User: Which surface of the target, a DUF1127 domain-containing protein from Roseobacteraceae, does this antibody Fv cover?
Target: METTYTANSTTSWFSAPIEALRVNLQKRKIYRQTYCELSSLSDRALADLGLSRSMIKSLAREAAYGA
Starting design: VH: QVQLQESGPGLVKPSETLSLTCTVSGGSISGRVSLWGWIRQPPGKGLEWIGSIYDGEDTYYNPSLKSRVTISVDTSKNQFSLKMNSMTAADTAVYYCARLRLKLDFSPILKTLFYIDYWGQGTLVTVSS VL: QSALTQPPSVSGAPGQRVAISCTGSSASIGRYNGVHWYQQLPRTAPKLLIYGNNKRPSGVPDRFSGSQSGTSASLVITGLQPEDEADYFCQSRQRGRPMLVFGTGTKVTVL

Modelled complex:
Amino acid sequence: METTYTANSTTSWFSAPIEALRVNLQKRKIYRQTYCELSSLSDRALADLGLSRSMIKSLAREAAYGA
Amino acid sequence: QVQLQESGPGLVKPSETLSLTCTVSGGSISGRVSLWGWIRQPPGKGLEWIGSIYDGEDTYYNPSLKSRVTISVDTSKNQFSLKMNSMTAADTAVYYCARLRLKLDFSPILKTLFYIDYWGQGTLVTVSS
Amino acid sequence: QSALTQPPSVSGAPGQRVAISCTGSSASIGRYNGVHWYQQLPRTAPKLLIYGNNKRPSGVPDRFSGSQSGTSASLVITGLQPEDEADYFCQSRQRGRPMLVFGTGTKVTVL
């Protein structure tokens, strides 16, 4: 019998601030990874993507926290 | 839902400056990563991108128009604007303001998507003496 | 200006399939960018129909589909309806900068 591992649902409201923190940390990780990946691209690779270096921060922000 | 509305004069004399304003409702012009732009369409003809402003400060203009165009944002009024100098009869067109998206797409290889998800209703600008 | 090339018009009877081509160059259509499509009903503003080659925004019927191969893209309308009679524009970006490039436009006529 699989216990409802969804039994975490009985504590989900209690753990809501912790879950919100964990989700935010995941978004920060996505931001750093995207920023680093784009920043490591050569000027030619950025141009092939239609990007300027001035756009990298905003694009990483969108990828992590986007609409 | 975001809505865009152009306002400004419908008639401009040759050599004068066109000034249009786009009012954004149903959403904030600032806050998140935002692109706001202008497109025009001569009557019975195709679409031409004029320019856009990225993240409230970085402007990008069509090279053929760059010398005559300025796009700016007024966050306090939730508006952005187009100024175009030295208007001629060739500039007669319907002018649209727009919300643009610039997104990364990793499937299957990294590419960028630069497109318009909301258009204003358009305003006809006629250049005539 | 380096407009993307589209046929000036296509036509079909209700229920039929029509396809609209969009042809660019390596500077405008390739693996590093997507092609987007707009529908412009008579005397109205354009509306986003397809983005990222083949993605439909909410509210767009699944009879509209898109694809991209090489330096070309295609919009396909199946089950053509009278209300699909409109102008259709493809759009991409210029390589090297965030500049939008539109197609020449295609009028779809429903017979």

Model: It covers a loop and the neighboring helices, where L38, L49, L51, M55 and L59 offer hydrophobic surface, flanked by charged D48 and R61. All structures and outcomes here are computed predictions, and real binding may differ. Numbering is sequential along each chain; binder residues are marked VH or VL, and unmarked ones are the target's.

User: The opening round changes VH Y to L at position 54 and L to F at position 104. How does it fare?

Model: It is inferior to the starting design by the score. VH Y54 in CDR-H2 originally rests on M55, and VH L104 in CDR-H3 on L38. The variant cannot be placed reliably, so losing one aromatic ring and adding another remain equally possible causes.

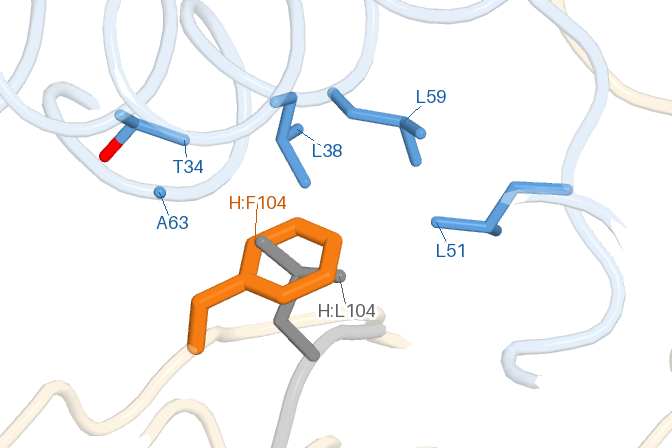
VH L to F at position 104 near L38 and L59, with the old side chain gray, the new orange and target residues blue. The close-ups each come from a single predicted structure, whose polar contacts are dashed; some don't hold up in repeat predictions, and the text doesn't count them.

User: What about VL Y to R at position 32 with R to G at position 93?

Model: The pair is superior by the score and becomes the incumbent. VL R32 in CDR-L1 only grazes D48 and L49, where tyrosine packed, and VL G93 in CDR-L3 gives up arginine's hydrogen bond to the L49 backbone. These losses don't explain the gain, though a new salt bridge from VH D55 to K57 may contribute.

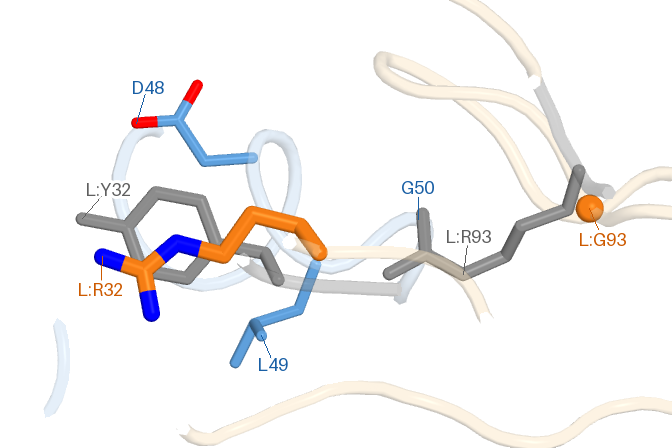
VL Y to R at position 32 and R to G at position 93, beside D48, L49 and G50.

User: And VL R to T at position 32?

Model: By the score, threonine is inferior. It packs against L49, but the light touch on acidic D48 disappears, and VH L102 leaves L51. That lost hydrophobic contact may outweigh the new one.

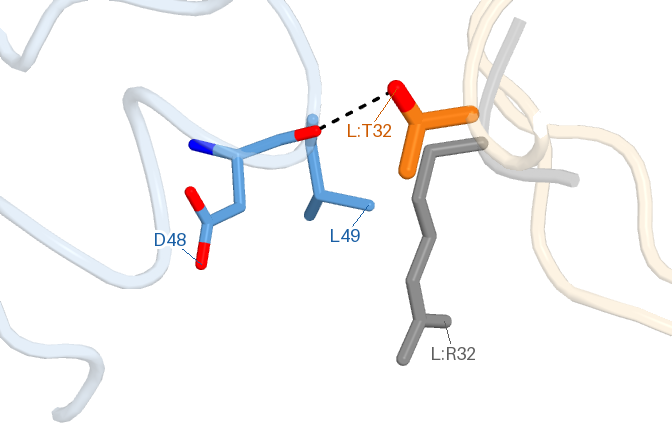
VL R to T at position 32, beside D48 and L49.

User: Next come VH D to M at position 55 and D to T at position 58.

Model: This variant is inferior and has no dependable pose. In the incumbent's CDR-H2, VH D55 forms salt bridges with K57 and R61, while VH D58 lies against S54. Removing two negative charges beside a basic patch plausibly hurts, though neither substitution is isolated here.

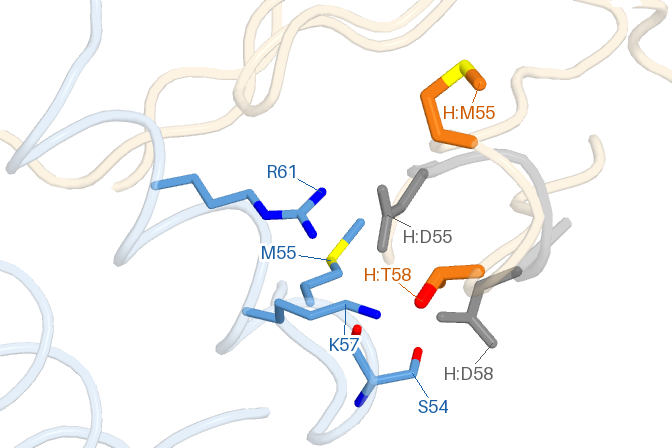
VH D to M at position 55 and D to T at position 58, overlaid on the earlier pose near S54, K57 and R61.

User: How do VH R to N at position 32 and L to M at position 104 compare?

Model: They are about level by the score, so the incumbent stays. VH N32 in CDR-H1 keeps the contact with Y65 and adds R61. Flexible VH M104 keeps L59 but trades L38 for L49 and L51. Hydrogen bonds form to R61 and S58 while the K57 salt bridge goes, so gains and losses may cancel.

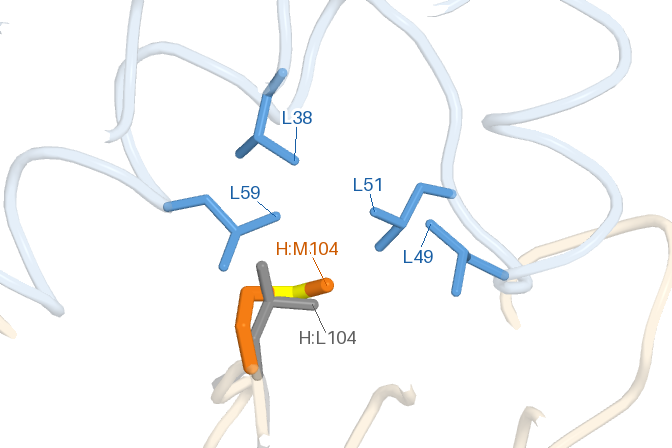
VH L to M at position 104, among L38, L49, L51 and L59.

User: Suppose VH takes L to V at position 110, while VL takes R to G at position 32 and R to E at position 97.

Model: The result is inferior by the score. Beforehand, VH L110 in CDR-H3 packs on L49, VL R32 brushes D48 and L49, and VL R97 skims G50. Shorter side chains could uncover L49, and acidic D48 could repel glutamate, but no trustworthy pose shows which matters.

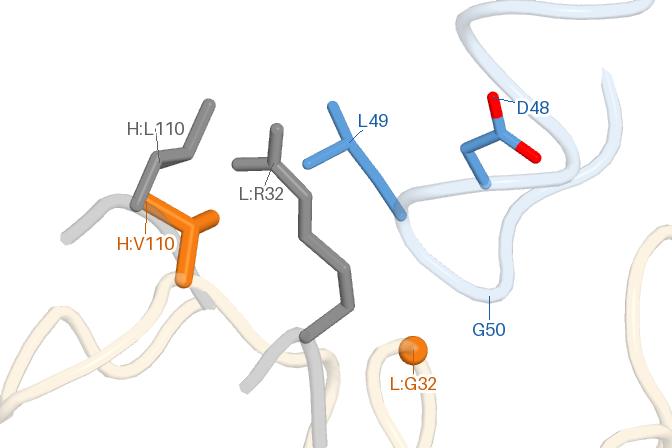
VL R to G at position 32 and VH L to V at position 110, near D48, L49 and G50.

User: What does VH D to S at position 55 do alone?

Model: It makes the design inferior, leaving its placement uncertain. Serine is polar but cannot replace aspartate's salt bridges to K57 and R61. Together with the methionine variant, this suggests the charge itself matters.

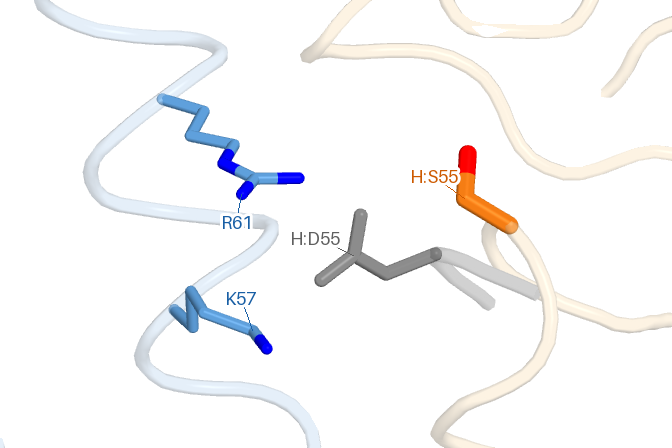
VH D to S at position 55, overlaid on the earlier pose beside K57 and R61.

User: And VH T to L at position 112?

Model: Leucine is far inferior by the score, and no convincing pose emerges. VH T112 in CDR-H3 hydrogen-bonds to the L49 backbone. Leucine lacks the hydroxyl and is bulkier, so it probably loses that bond and may crowd the loop.

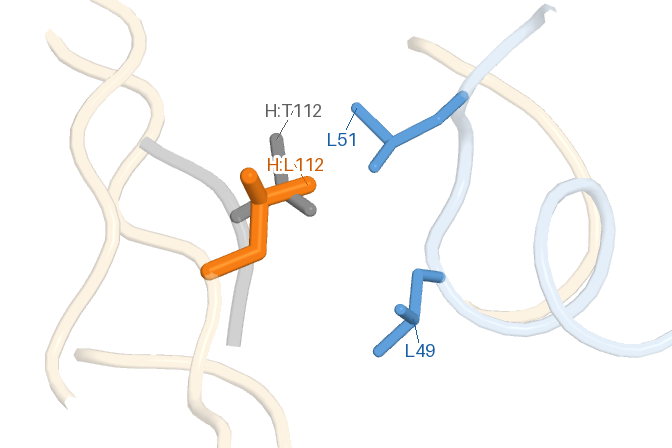
VH T to L at position 112, beside L49 and L51.

User: This round combines VH S to Y at position 34 with VL R to Y at position 32.

Model: Superior by the score, it takes over as the incumbent. The restored VL Y32 packs on D48 and L49, which arginine hardly reached, and its broad ring may cover them better. VH position 34 makes no lasting target contact either way, though neighboring VH V33 gains Y65 and G66. The credit cannot be divided.

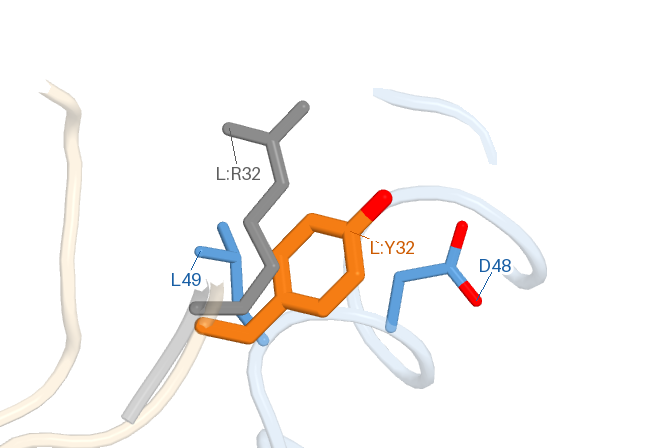
VL R to Y at position 32, beside D48 and L49.

User: What follows from VH L to W at position 102 and VL R to L at position 97?

Model: A far inferior design, with no reliable pose. In the incumbent, VH L102 in CDR-H3 sits against M55 and L59, whereas VL R97 only skims A47 and G50. Tryptophan may be too large for that hydrophobic spot, but the VL substitution could also be responsible.

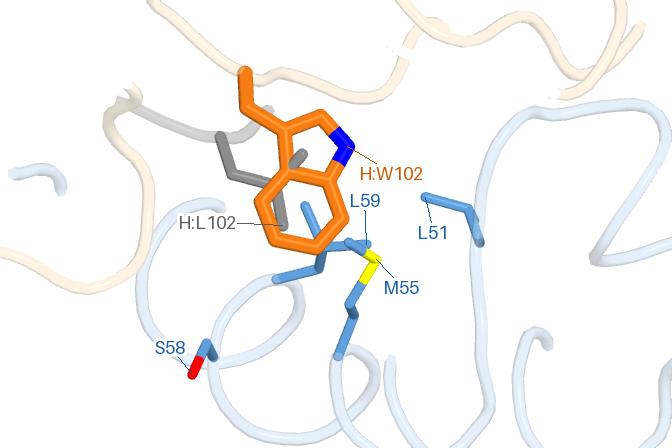
VH L to W at position 102, among L51, M55, S58 and L59.

User: What if VL goes back from G to R at position 93?

Model: That reversal is inferior by the score. Where glycine had no stable contact, arginine hydrogen-bonds to the D48 and L49 backbones and packs on L49 and G50. However, the pose shifts: VH V33 leaves Y65 and G66, and VH Y54 moves from S58 to M55. The local gains may not repay that rearrangement.

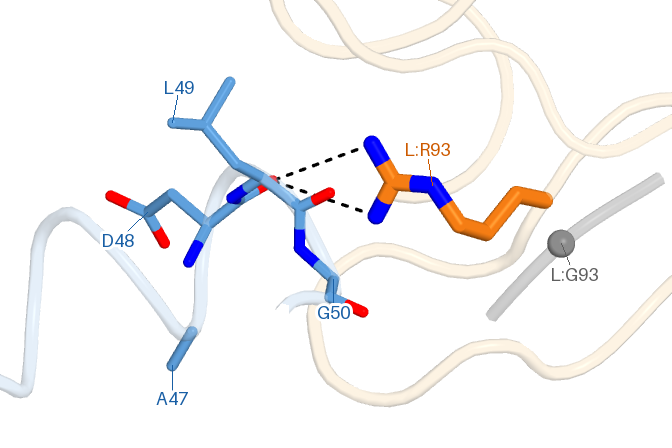
VL G to R at position 93, along A47, D48, L49 and G50.

User: How about VL P to L at position 98?

Model: Leucine is superior and gives a new incumbent. In CDR-L3, proline packed on L51, S52 and M55, while leucine just brushes G50 and M55. The pose shifts, and VH R32 gains hydrogen bonds to S54 and S58. Since VH V33 and VH Y54 change contacts much as in the previous round, the benefit may lie in those new bonds or a less constrained loop.

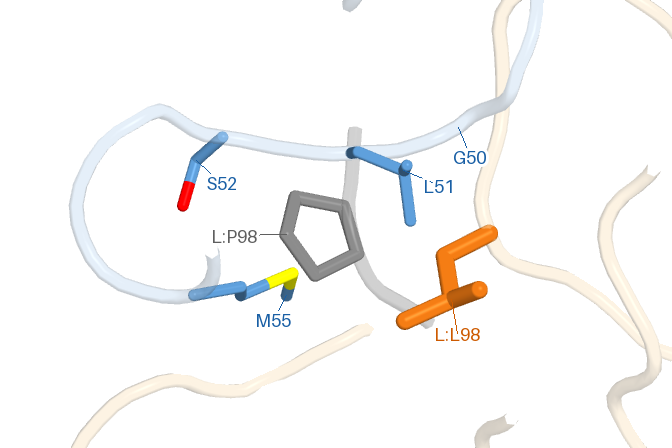
VL P to L at position 98, near G50, L51, S52 and M55.

User: Now VH takes R to E at position 32 and E to R at position 57, with VL G to R at position 93 again.

Model: By the score the trio is superior, and all three are carried forward. VH E32 exchanges arginine's hydrogen bonds for a salt bridge with R61, a natural charge match. VH position 57 has no persistent contact before or after. VL R93 again grips the D48 and L49 backbones; since it was unfavorable alone earlier, its value seems to depend on the surrounding substitutions.

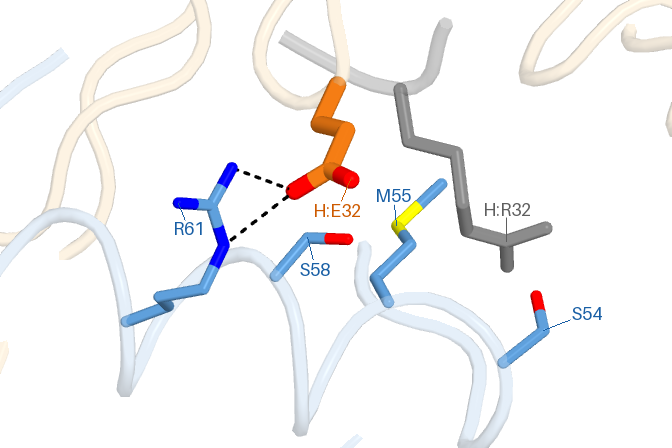
VH R to E at position 32, near S54, M55, S58 and R61.

User: What happens with VH I to S at position 29 and VL Q to E at position 94?

Model: They are inferior by the score. Neither position holds a steady target contact in either design, so the effect is presumably indirect. VH E32 loses its salt bridge with R61 and approaches like-charged E62, while VH T112 stops packing on L49 and L51.

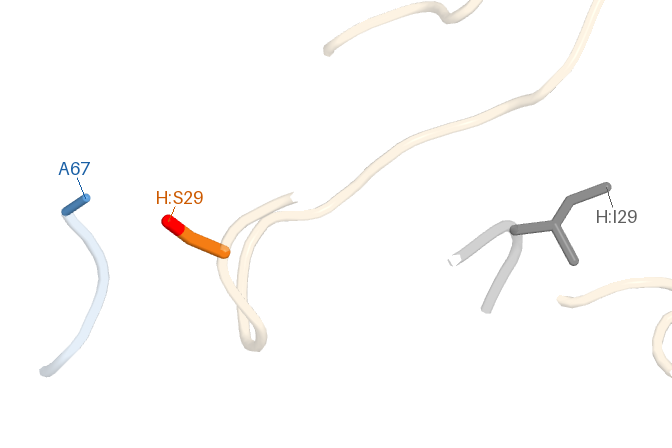
VH I to S at position 29 with A67, the old binder overlaid on the new pose.

User: And VH Y to N at position 60 and L to I at position 102, plus VL R to T at position 93?

Model: This set is inferior. VH N60 in CDR-H2 loses tyrosine's hydrogen bond to S52 and its packing on M55. VH I102 keeps M55 and L59 but misses L51, and VL T93 lets go of D48, L49 and G50. Each seems to lack the previous residue's reach, though their individual costs are unknown.

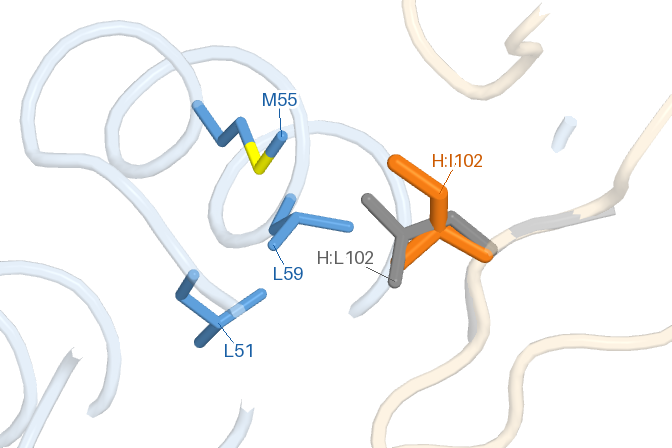
VH L to I at position 102, beside L51, M55 and L59.

User: What of VH L to E at position 102 and L to F at position 110, with VL R to D at position 95?

Model: The combination is far inferior by the score and cannot be confidently positioned. Glutamate would put charge where VH L102 meets L51, M55 and L59. Phenylalanine adds bulk where VH L110 meets L49, and aspartate would turn the VL R95 salt bridge with D48 into repulsion. Any of these could contribute.

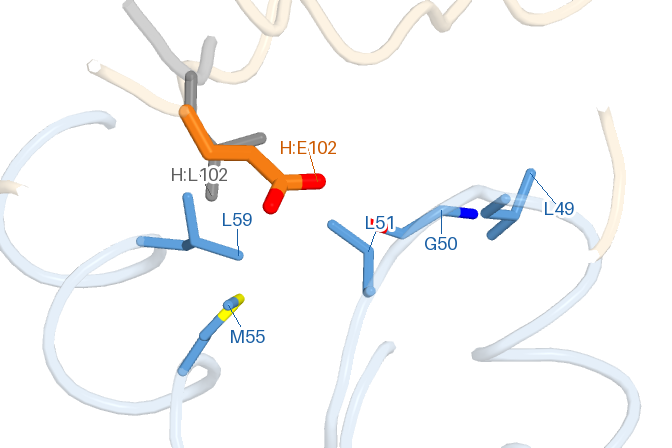
VH L to E at position 102, near L49, G50, L51, M55 and L59.

User: Which design is best overall?

Model: The incumbent from round 13, far superior to the start by the score, although its predicted interface is only moderately confident. It carries VH E32, VH Y34, VH R57 and VL L98, with VL Y32 and VL R93 restored.
Final design: VH: QVQLQESGPGLVKPSETLSLTCTVSGGSISGEVYLWGWIRQPPGKGLEWIGSIYDGRDTYYNPSLKSRVTISVDTSKNQFSLKMNSMTAADTAVYYCARLRLKLDFSPILKTLFYIDYWGQGTLVTVSS VL: QSALTQPPSVSGAPGQRVAISCTGSSASIGRYNGVHWYQQLPRTAPKLLIYGNNKRPSGVPDRFSGSQSGTSASLVITGLQPEDEADYFCQSRQRGRLMLVFGTGTKVTVL

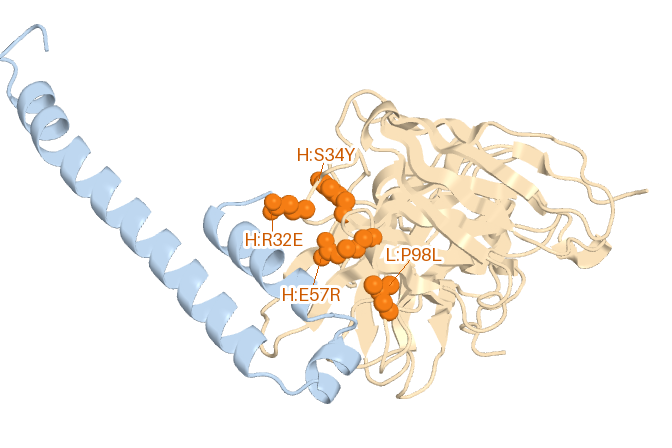
The whole final complex, with the target pale blue, the binder pale orange and side chains that differ from the start as orange spheres.

User: So what does this target want from a binder?

Model: The predictions favor medium-sized hydrophobic side chains at VH positions 102, 104 and 110 to cover L49, L51, M55 and L59, with tyrosines at VH 54, VH 60 and VL 32 alongside. They favor a small hydrogen-bonding residue, VH T112, at the L49 backbone, joined by VL R93 only in a suitable background. Charges are best matched: acidic VH D55 and VH E32 toward the basic patch around R61, VL R95 toward D48, and VH R101 toward E62.

The clearest things to avoid, each tested alone, are leucine at VH 112 and loss of the acid at VH 55. Combined substitutions also caution against bulk or charge at VH 102 and an acid facing D48. Extra contacts alone do not ensure stronger predicted binding, because one substitution can move the whole pose.